The target is a chorismate mutase from Thermoprotei, an enzyme that converts chorismate to prephenate on the way to phenylalanine and tyrosine. Its binding site is mostly helical and includes a loop, with hydrophobic side chains lying among charged ones.

Target sequence: MSYLEELRNEIDVIDEELVRLIAKRLRIVREIARFKVENRIKLLDTQREFKVIEKVRKFSQELGVDPEYLETIFKIIMLICLKEEVRYVEERSSYRCCWEDG

The binder is a 74-residue minibinder with two helices.

Starting sequence: DPEIDFDEEIRDVEEYRRRQYRRLYRFERYLLRRASGSSGRIRRRIRRIPRRIMRVVSRIFDEIIEMLRRLARR

Backbone model:
Amino acid sequence: MSYLEELRNEIDVIDEELVRLIAKRLRIVREIARFKVENRIKLLDTQREFKVIEKVRKFSQELGVDPEYLETIFKIIMLICLKEEVRYVEERSSYRCCWEDG
Amino acid sequence: DPEIDFDEEIRDVEEYRRRQYRRLYRFERYLLRRASGSSGRIRRRIRRIPRRIMRVVSRIFDEIIEMLRRLARR
Repeated sequence: MSYLEELRNEIDVIDEELVRLIAKRLRIVREIARFKVENRIKLLDTQREFKVIEKVRKFSQELGVDPEYLETIFKIIMLICLKEEVRYVEERSSYRCCWEDG
Repeated sequence: DPEIDFDEEIRDVEEYRRRQYRRLYRFERYLLRRASGSSGRIRRRIRRIPRRIMRVVSRIFDEIIEMLRRLARR
């Protein structure tokens, strides 16, 4: 196995972990969406978004990674999560229509 | 859900969308500053990154707003 192949295998492992973490984030976001609906809380929470980005930028700087790149990545992740929140709410609203005789 | 004001949610998401577009323009400028001195060909490649991101972001916002509109009609 070449050194290049070894490095690519290491990247493959990292990529799998990144995907797993994003999937876990989406599962947690669905539980958050349920809580928001039950308590009449708005799905979009820009104050929370700001705090997440602030932490991401600070941690990026500490790790020597360009915070502009990480902020952009996390804004996309959070947008995908917002979509998942809205999708979850829509799916819950549709259950009665699809499963009930009427 | 009948207890959430989805019309207000749509307005808030539309404002949020405009803010994210401004952020992506700022990000494009950031990338080009870091590429100062690069050839025109390289700078054109660099511009494609935020523009591709913008297309994906726009589609996701369209989907979010469409779902919220369906919820508002219920």

All structures and binding outcomes here come from computation, and none has been measured. Each variant mutates the binder and is compared with the best design so far. Its mutations are carried forward only if it improves on that design.

## Variant 1: positions 6 and 30

With Phe6Leu and Tyr30Ile, the binder is predicted to bind more weakly. Tyr30, on the first helix, hydrogen-bonds to target Asp66 and packs against both it and Glu68. Isoleucine has no hydroxyl and keeps only the Glu68 contact, a plausible cost. Leu6 also gives up a faint contact with target Val89.

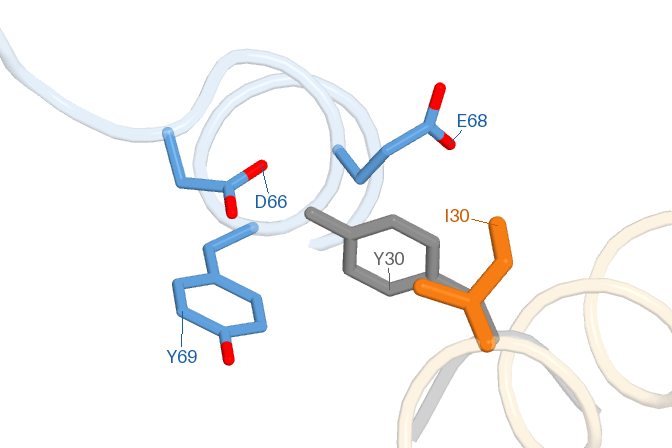
Tyr30Ile beside target Asp66, Glu68 and Tyr69, with the old side chain gray, the new one orange and target residues blue. Each close-up shows one of several predicted models, with close polar atoms joined by dashes; the text follows the consensus of the predictions, so the two can differ.

## Variant 2: positions 6 and 31

Phe6Asn with Leu31Gln is predicted to be severely damaging. No reliable binding arrangement emerges, so the new contacts are unknown. Leu31 had rested on target Tyr69, while Phe6 grazed Val89. Polar amides may suit these nonpolar neighbours poorly.

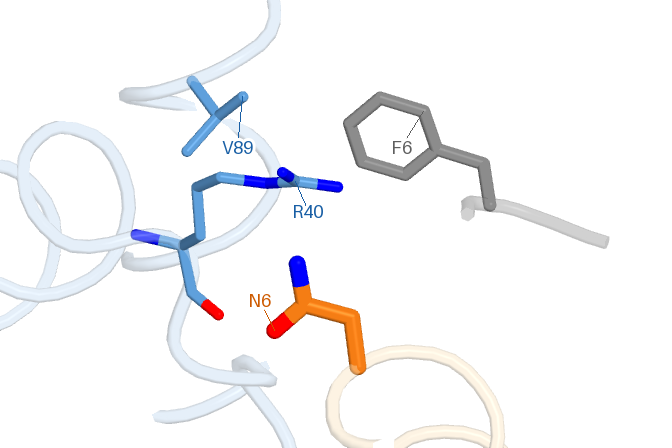
Phe6Asn near target Arg40 and Val89, with the variant overlaid on the earlier design's pose.

## Variant 3: positions 1, 20 and 74

Asp1Asn, Gln20Met and Arg74Gln leave predicted affinity about the same. Gln20 only brushes target Lys75, whereas methionine packs against Lys75 and Leu79, and binder Tyr16 gains target Leu82. The last residue shifts its hydrogen bond from target Ser94 to Ser93, and position 1 stays unengaged. The extra packing brings no net gain.

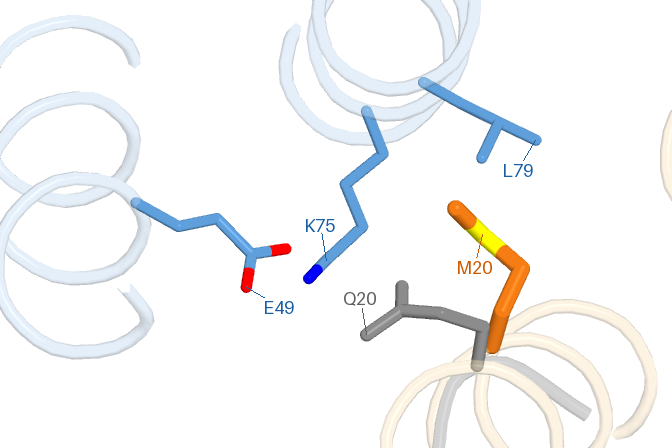
Gln20Met with target Glu49, Lys75 and Leu79.

## Variant 4: positions 8, 53 and 74

Predicted affinity is lower with Glu8Arg, Ile53Phe and Arg74Tyr. Arg8 cannot keep glutamate's salt bridge to target Lys42, although binder Glu9 forms one instead. Tyr74 loses the hydrogen bond to target Ser94 and just grazes Ser93. Phe53, on the second helix, contacts target Ile76 as isoleucine did. The cost cannot be assigned to one mutation.

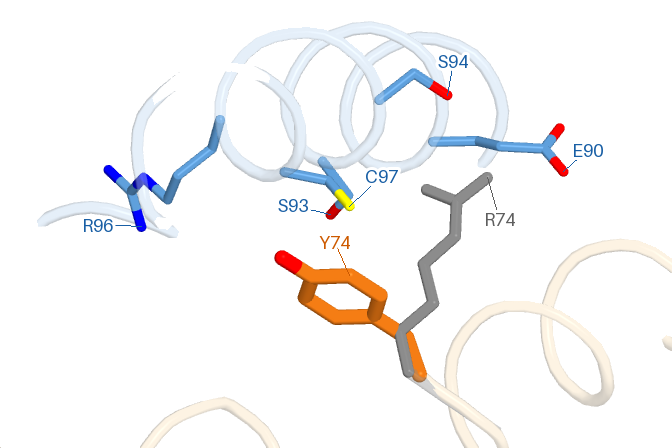
Arg74Tyr near target Glu90, Ser93 and Ser94.

## Variant 5: positions 3 and 19

Glu3Lys and Arg19Glu are predicted to be tolerated. Reversing the charge at position 3, in the opening loop, removes a salt bridge to target Arg40, while Glu19 loses a marginal contact with target Thr46. That salt bridge appears dispensable, as exposed ion pairs often are.

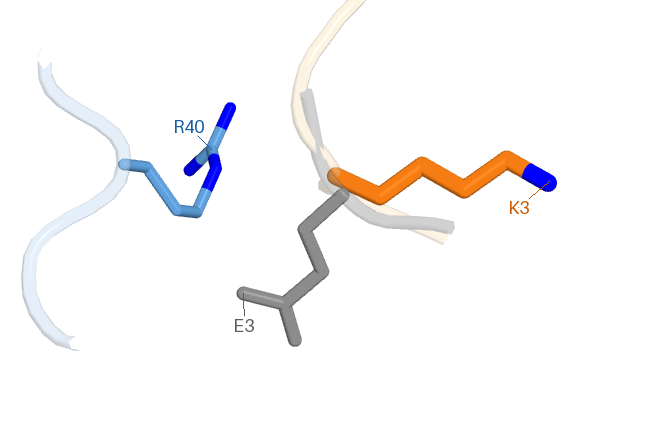
Glu3Lys beside target Arg40.

## Variant 6: positions 6 and 31

The variant carrying Phe6Ala and Leu31Ile is predicted to bind about as tightly. Ala6 leaves target Val89, and Ile31 only skims Tyr69. Elsewhere, binder Ile53 loses target Ile76, while binder Glu3 gains target Val37 and a salt bridge to Arg92. Comparison with variant 2 suggests that polarity at one or both positions costs more than reduced packing.

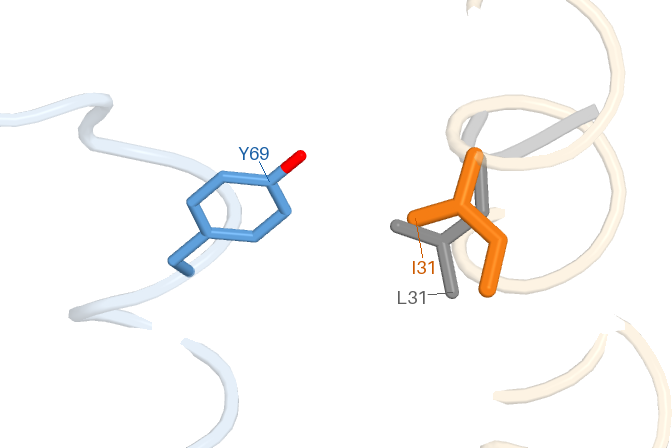
Leu31Ile beside target Tyr69.

## Variant 7: positions 3 and 27

Together, Glu3Asp and Phe27Tyr are predicted to be damaging. Asp3 preserves the salt bridge to target Arg40. Tyr27 keeps phenylalanine's packing on target Tyr69 and Thr72 and adds Glu68, so the contacts offer no clear explanation. One possibility is that the new hydroxyl is partly buried without a hydrogen-bond partner.

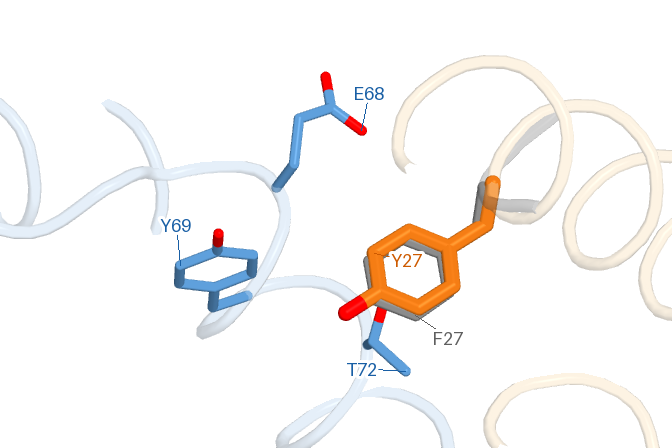
Phe27Tyr against target Glu68, Tyr69 and Thr72.

## Variant 8: positions 9 and 27

Combining Glu9Arg with Phe27Tyr gives a much lower predicted affinity. The model finds no convincing placement for the binder. Glu9 had accepted hydrogen bonds from the backbone of target Leu43 and Leu44, next to Lys42. Arginine cannot do this and brings positive charge toward the lysine, which may compound any cost of Tyr27.

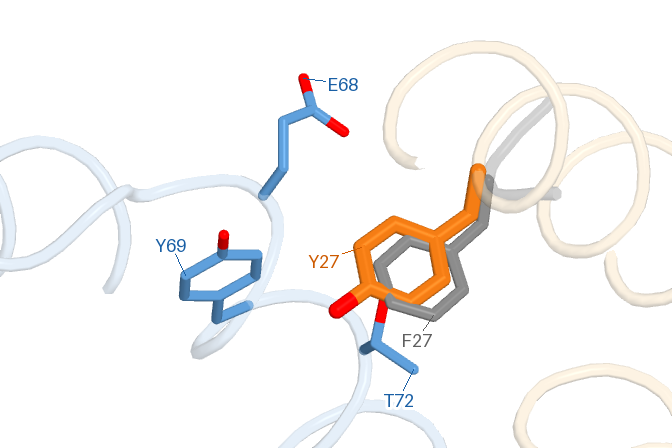
Phe27Tyr with target Glu68, Tyr69 and Thr72.

## Variant 9: positions 9 and 16

A binder with Glu9Asp and Tyr16Leu is predicted to bind far more weakly. Aspartate, one carbon shorter than glutamate, loses the backbone hydrogen bonds to target Leu43 and Leu44. Leu16 still packs on Leu44 but loses tyrosine's packing and hydrogen bond with target Glu49. Both replacements may lack the necessary reach.

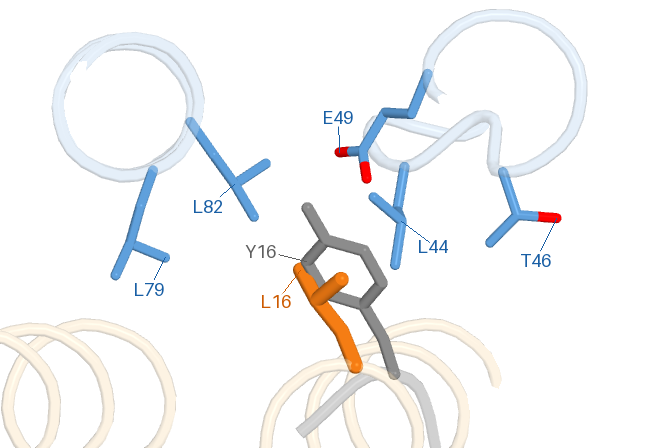
Tyr16Leu among target Leu44, Thr46, Glu49 and Leu82.

## Variant 10: positions 12, 27 and 68

Asp12Tyr, Phe27Tyr and Leu68Ile are predicted to be highly damaging. No trustworthy complex is modelled. Tyrosine cannot reproduce Asp12's salt bridge to target Lys42, and beta-branched isoleucine may fit target Val86 differently from Leu68. Every variant containing Tyr27 has fared poorly, though always alongside other mutations.

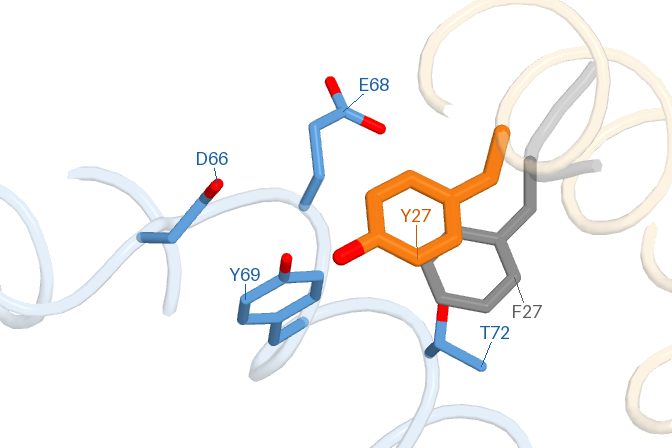
Phe27Tyr near target Glu68, Tyr69 and Thr72, with the variant superimposed on the earlier design's pose.

## Variant 11: positions 6 and 23

With Phe6Tyr and Arg23His, the binder is predicted to bind more tightly. Arg23 forms a salt bridge with target Glu71 but also lies near the like-charged target Arg57. Histidine, shorter and mostly neutral, gives up both interactions, keeps the packing on target Glu71 and Lys75, and hydrogen-bonds to Thr72. That exchange may explain the gain, although Tyr6, still grazing target Val89, could contribute. Binder Tyr16 also reaches target Leu82. Both mutations are carried forward.

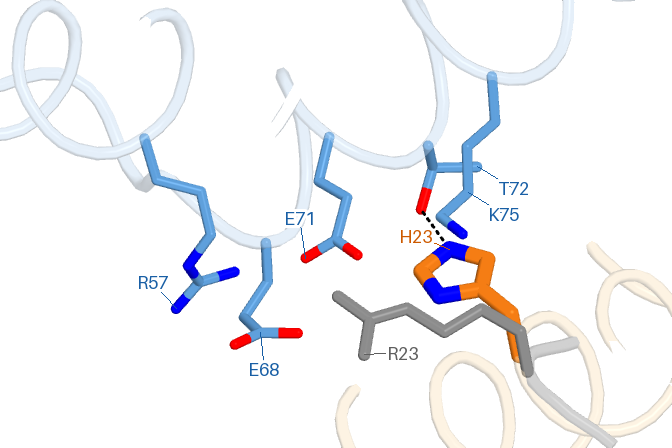
Arg23His among target Arg57, Glu71, Thr72 and Lys75.

## Variant 12: positions 3, 20 and 36

Predicted affinity is higher with Glu3Gly, Gln20Phe and Ser36Arg. Where glutamine brushed target Lys75, Phe20 packs against Lys75, Ile76 and Leu79. Covering this hydrophobic patch is the likeliest benefit, perhaps because a broad ring fills it better than methionine did. Gly3 drops the salt bridge to target Arg40, loop position 36 makes no lasting contact, and binder Arg19 now pairs with target Glu49. All three mutations are kept.

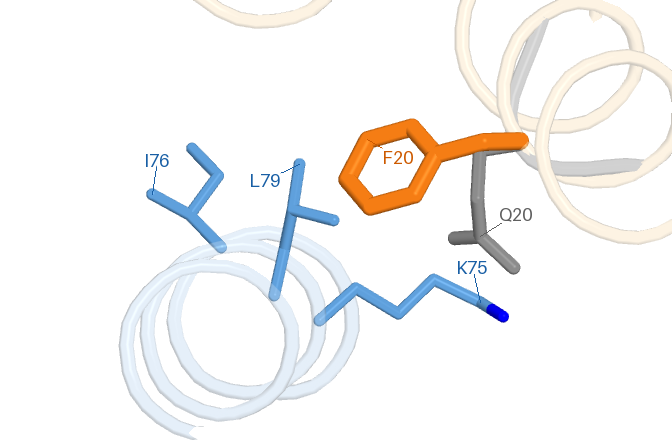
Gln20Phe against target Lys75, Ile76 and Leu79.

## Variant 13: positions 19, 57 and 68

Arg19Gln, Val57Thr and Leu68Pro sharply lower predicted affinity. Gln19 loses the salt bridge to target Glu49, Thr57 sets a polar group against target Leu79, and Pro68 loses target Val86. Proline also disrupts helices, making it a strong suspect. Distant contacts suffer too, including binder Glu9's hydrogen bond to target Leu43.

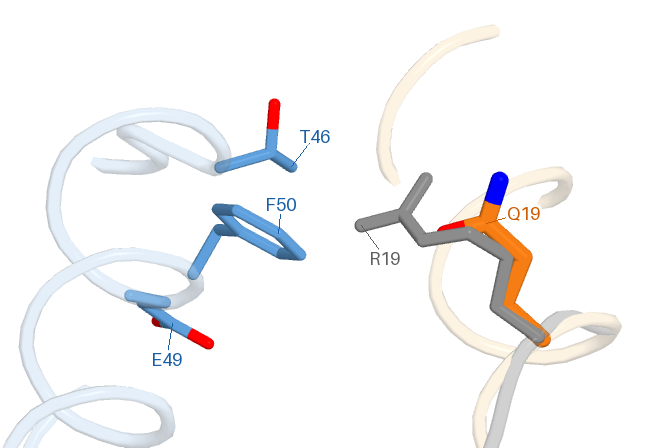
Arg19Gln near target Thr46, Glu49 and Phe50.

## Variant 14: positions 15 and 50

Glu15Ala and Pro50Met are predicted to be advantageous. Neither position contacts the target steadily, before or after. Alanine and methionine both favor helices, so the benefit may come through the binder's own structure. Binder Val13, Phe27 and Glu63 gain packing on target Leu44, Glu68 and Lys83, respectively, while binder Arg19 loses its salt bridge. This becomes the best design so far.

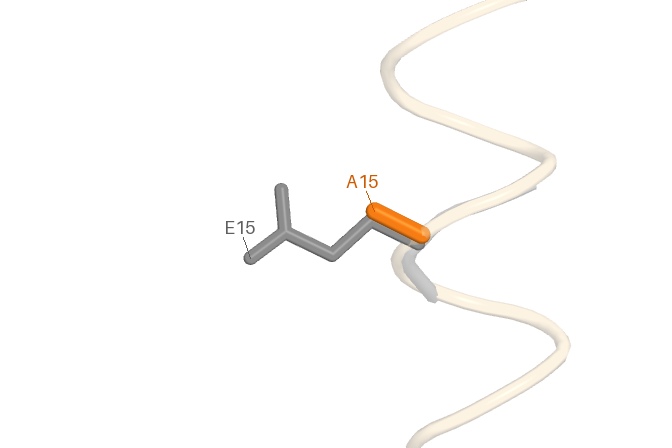
Glu15Ala, with no target residue close enough to be drawn.

## Variant 15: positions 9 and 20

Glu9Trp and Phe20His produce little change in predicted affinity. Trp9 trades the backbone hydrogen bonds for packing on target Leu43 and Val89, so hydrophobic contact may compensate for them. His20 loses target Ile76 but keeps Lys75 and Leu79, and hydrogen-bonds to the Lys75 backbone. Elsewhere, binder Arg19 replaces Tyr16 as the polar partner of target Glu49, and binder Glu8 loses its salt bridge.

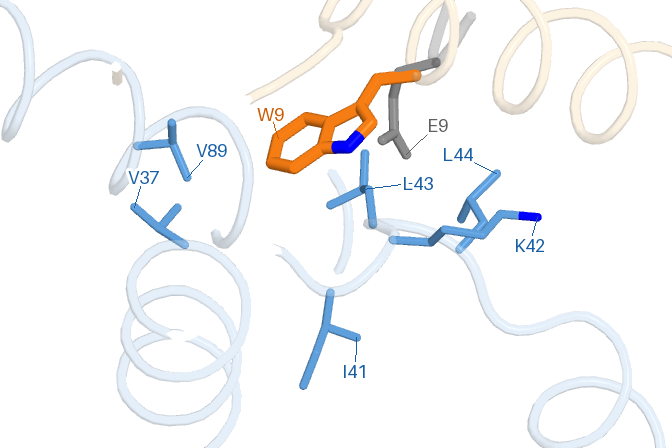
Glu9Trp near target Lys42, Leu43, Leu44 and Val89.

## Variant 16: positions 8, 13 and 70

The trio Glu8Arg, Val13Ile and Arg70Ser is predicted to be tolerated. Salt bridges from position 8 to target Lys42 and from position 70 to target Glu90 disappear, while Ile13 packs on target Leu44 as valine did. Neither bridge seems essential, which hints that the other mutations in variant 4 were the costly ones.

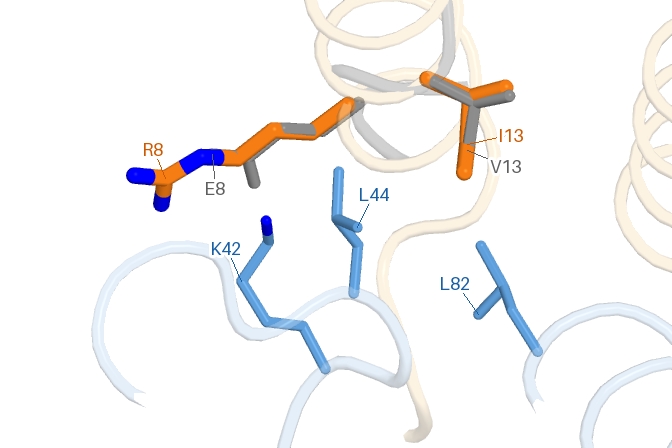
Val13Ile and Glu8Arg with target Lys42, Leu44 and Leu82.

## Variant 17: positions 16 and 61

Tyr16Ile and Phe61Tyr give a design predicted to bind more weakly. Ile16 keeps target Leu44 and gains Thr46 but loses Glu49 and Leu82, and binder Val13 slips off Leu44. Tyr61 still meets target Leu79, now carrying a hydroxyl. As in variant 9, an aliphatic side chain at 16 may cover too little, though neither variant isolates it.

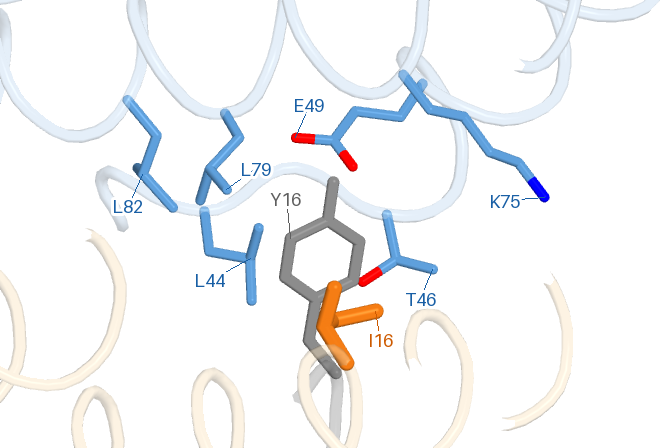
Tyr16Ile among target Leu44, Thr46, Glu49 and Leu82.

## Variant 18: positions 1, 73 and 74

Predicted affinity holds roughly steady with Asp1Asn, Arg73Ala and Arg74Gln. Asn1 just reaches target Arg40, position 73 remains unengaged, and Gln74 again hydrogen-bonds to target Ser93 instead of Ser94. The binder's ends appear permissive.

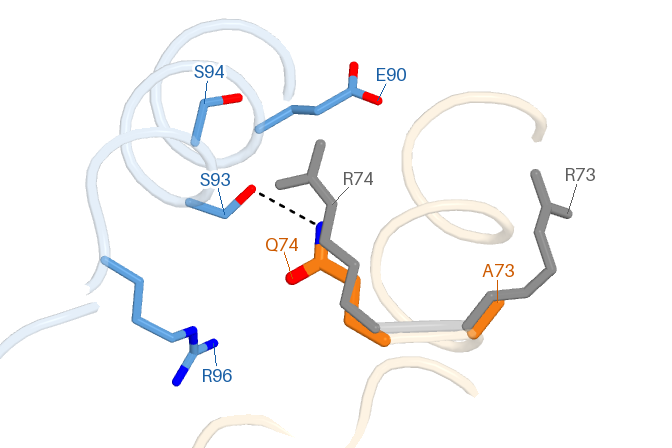
Arg74Gln and Arg73Ala near target Glu90, Ser93 and Ser94.

## What the predictions favor

The best design is variant 14, which carries Glu3Gly, Phe6Tyr, Glu15Ala, Gln20Phe, Arg23His, Ser36Arg and Pro50Met. It has a confidently modelled interface and is predicted to bind far more tightly than the starting design.

Final sequence: DPGIDYDEEIRDVEAYRRRFYRHLYRFERYLLRRARGSSGRIRRRIRRIMRRIMRVVSRIFDEIIEMLRRLARR

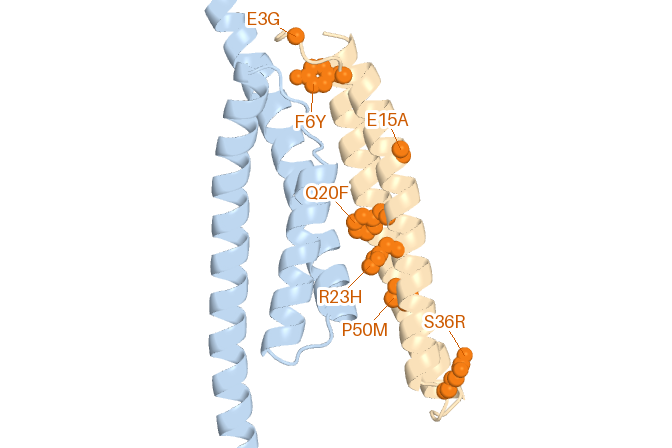
The final complex, with the target pale blue, the binder pale orange and side chains that differ from the start as orange spheres.

Because mutations always came in groups, individual preferences are inferences. On the binder's first helix, the predictions favor rings: tyrosine at 16 over target Leu44, Glu49 and Leu82, phenylalanine or histidine at 20 against Lys75 and Leu79, histidine at 23 by Thr72, phenylalanine at 27 on Tyr69, and tyrosine at 30 by Asp66. Position 31 suits a nonpolar residue. At the target's loop, they favor aspartate at 12 for Lys42 and, at 9, either glutamate to reach the backbone or tryptophan to pack.

On the second helix, they favor keeping hydrophobic residues at 57, 60, 61, 64, 67, 68 and 71 along target Leu79, Leu82, Val86 and Val89, though several were never varied. Helix-forming residues away from the interface may also help, while salt bridges from binder positions 3, 8 and 70 seem optional.

The predictions argue against proline within the second helix, added polar groups at 27, 31, 57 or 61, aliphatic replacements for Tyr16 or Tyr30, and aspartate or arginine at 9.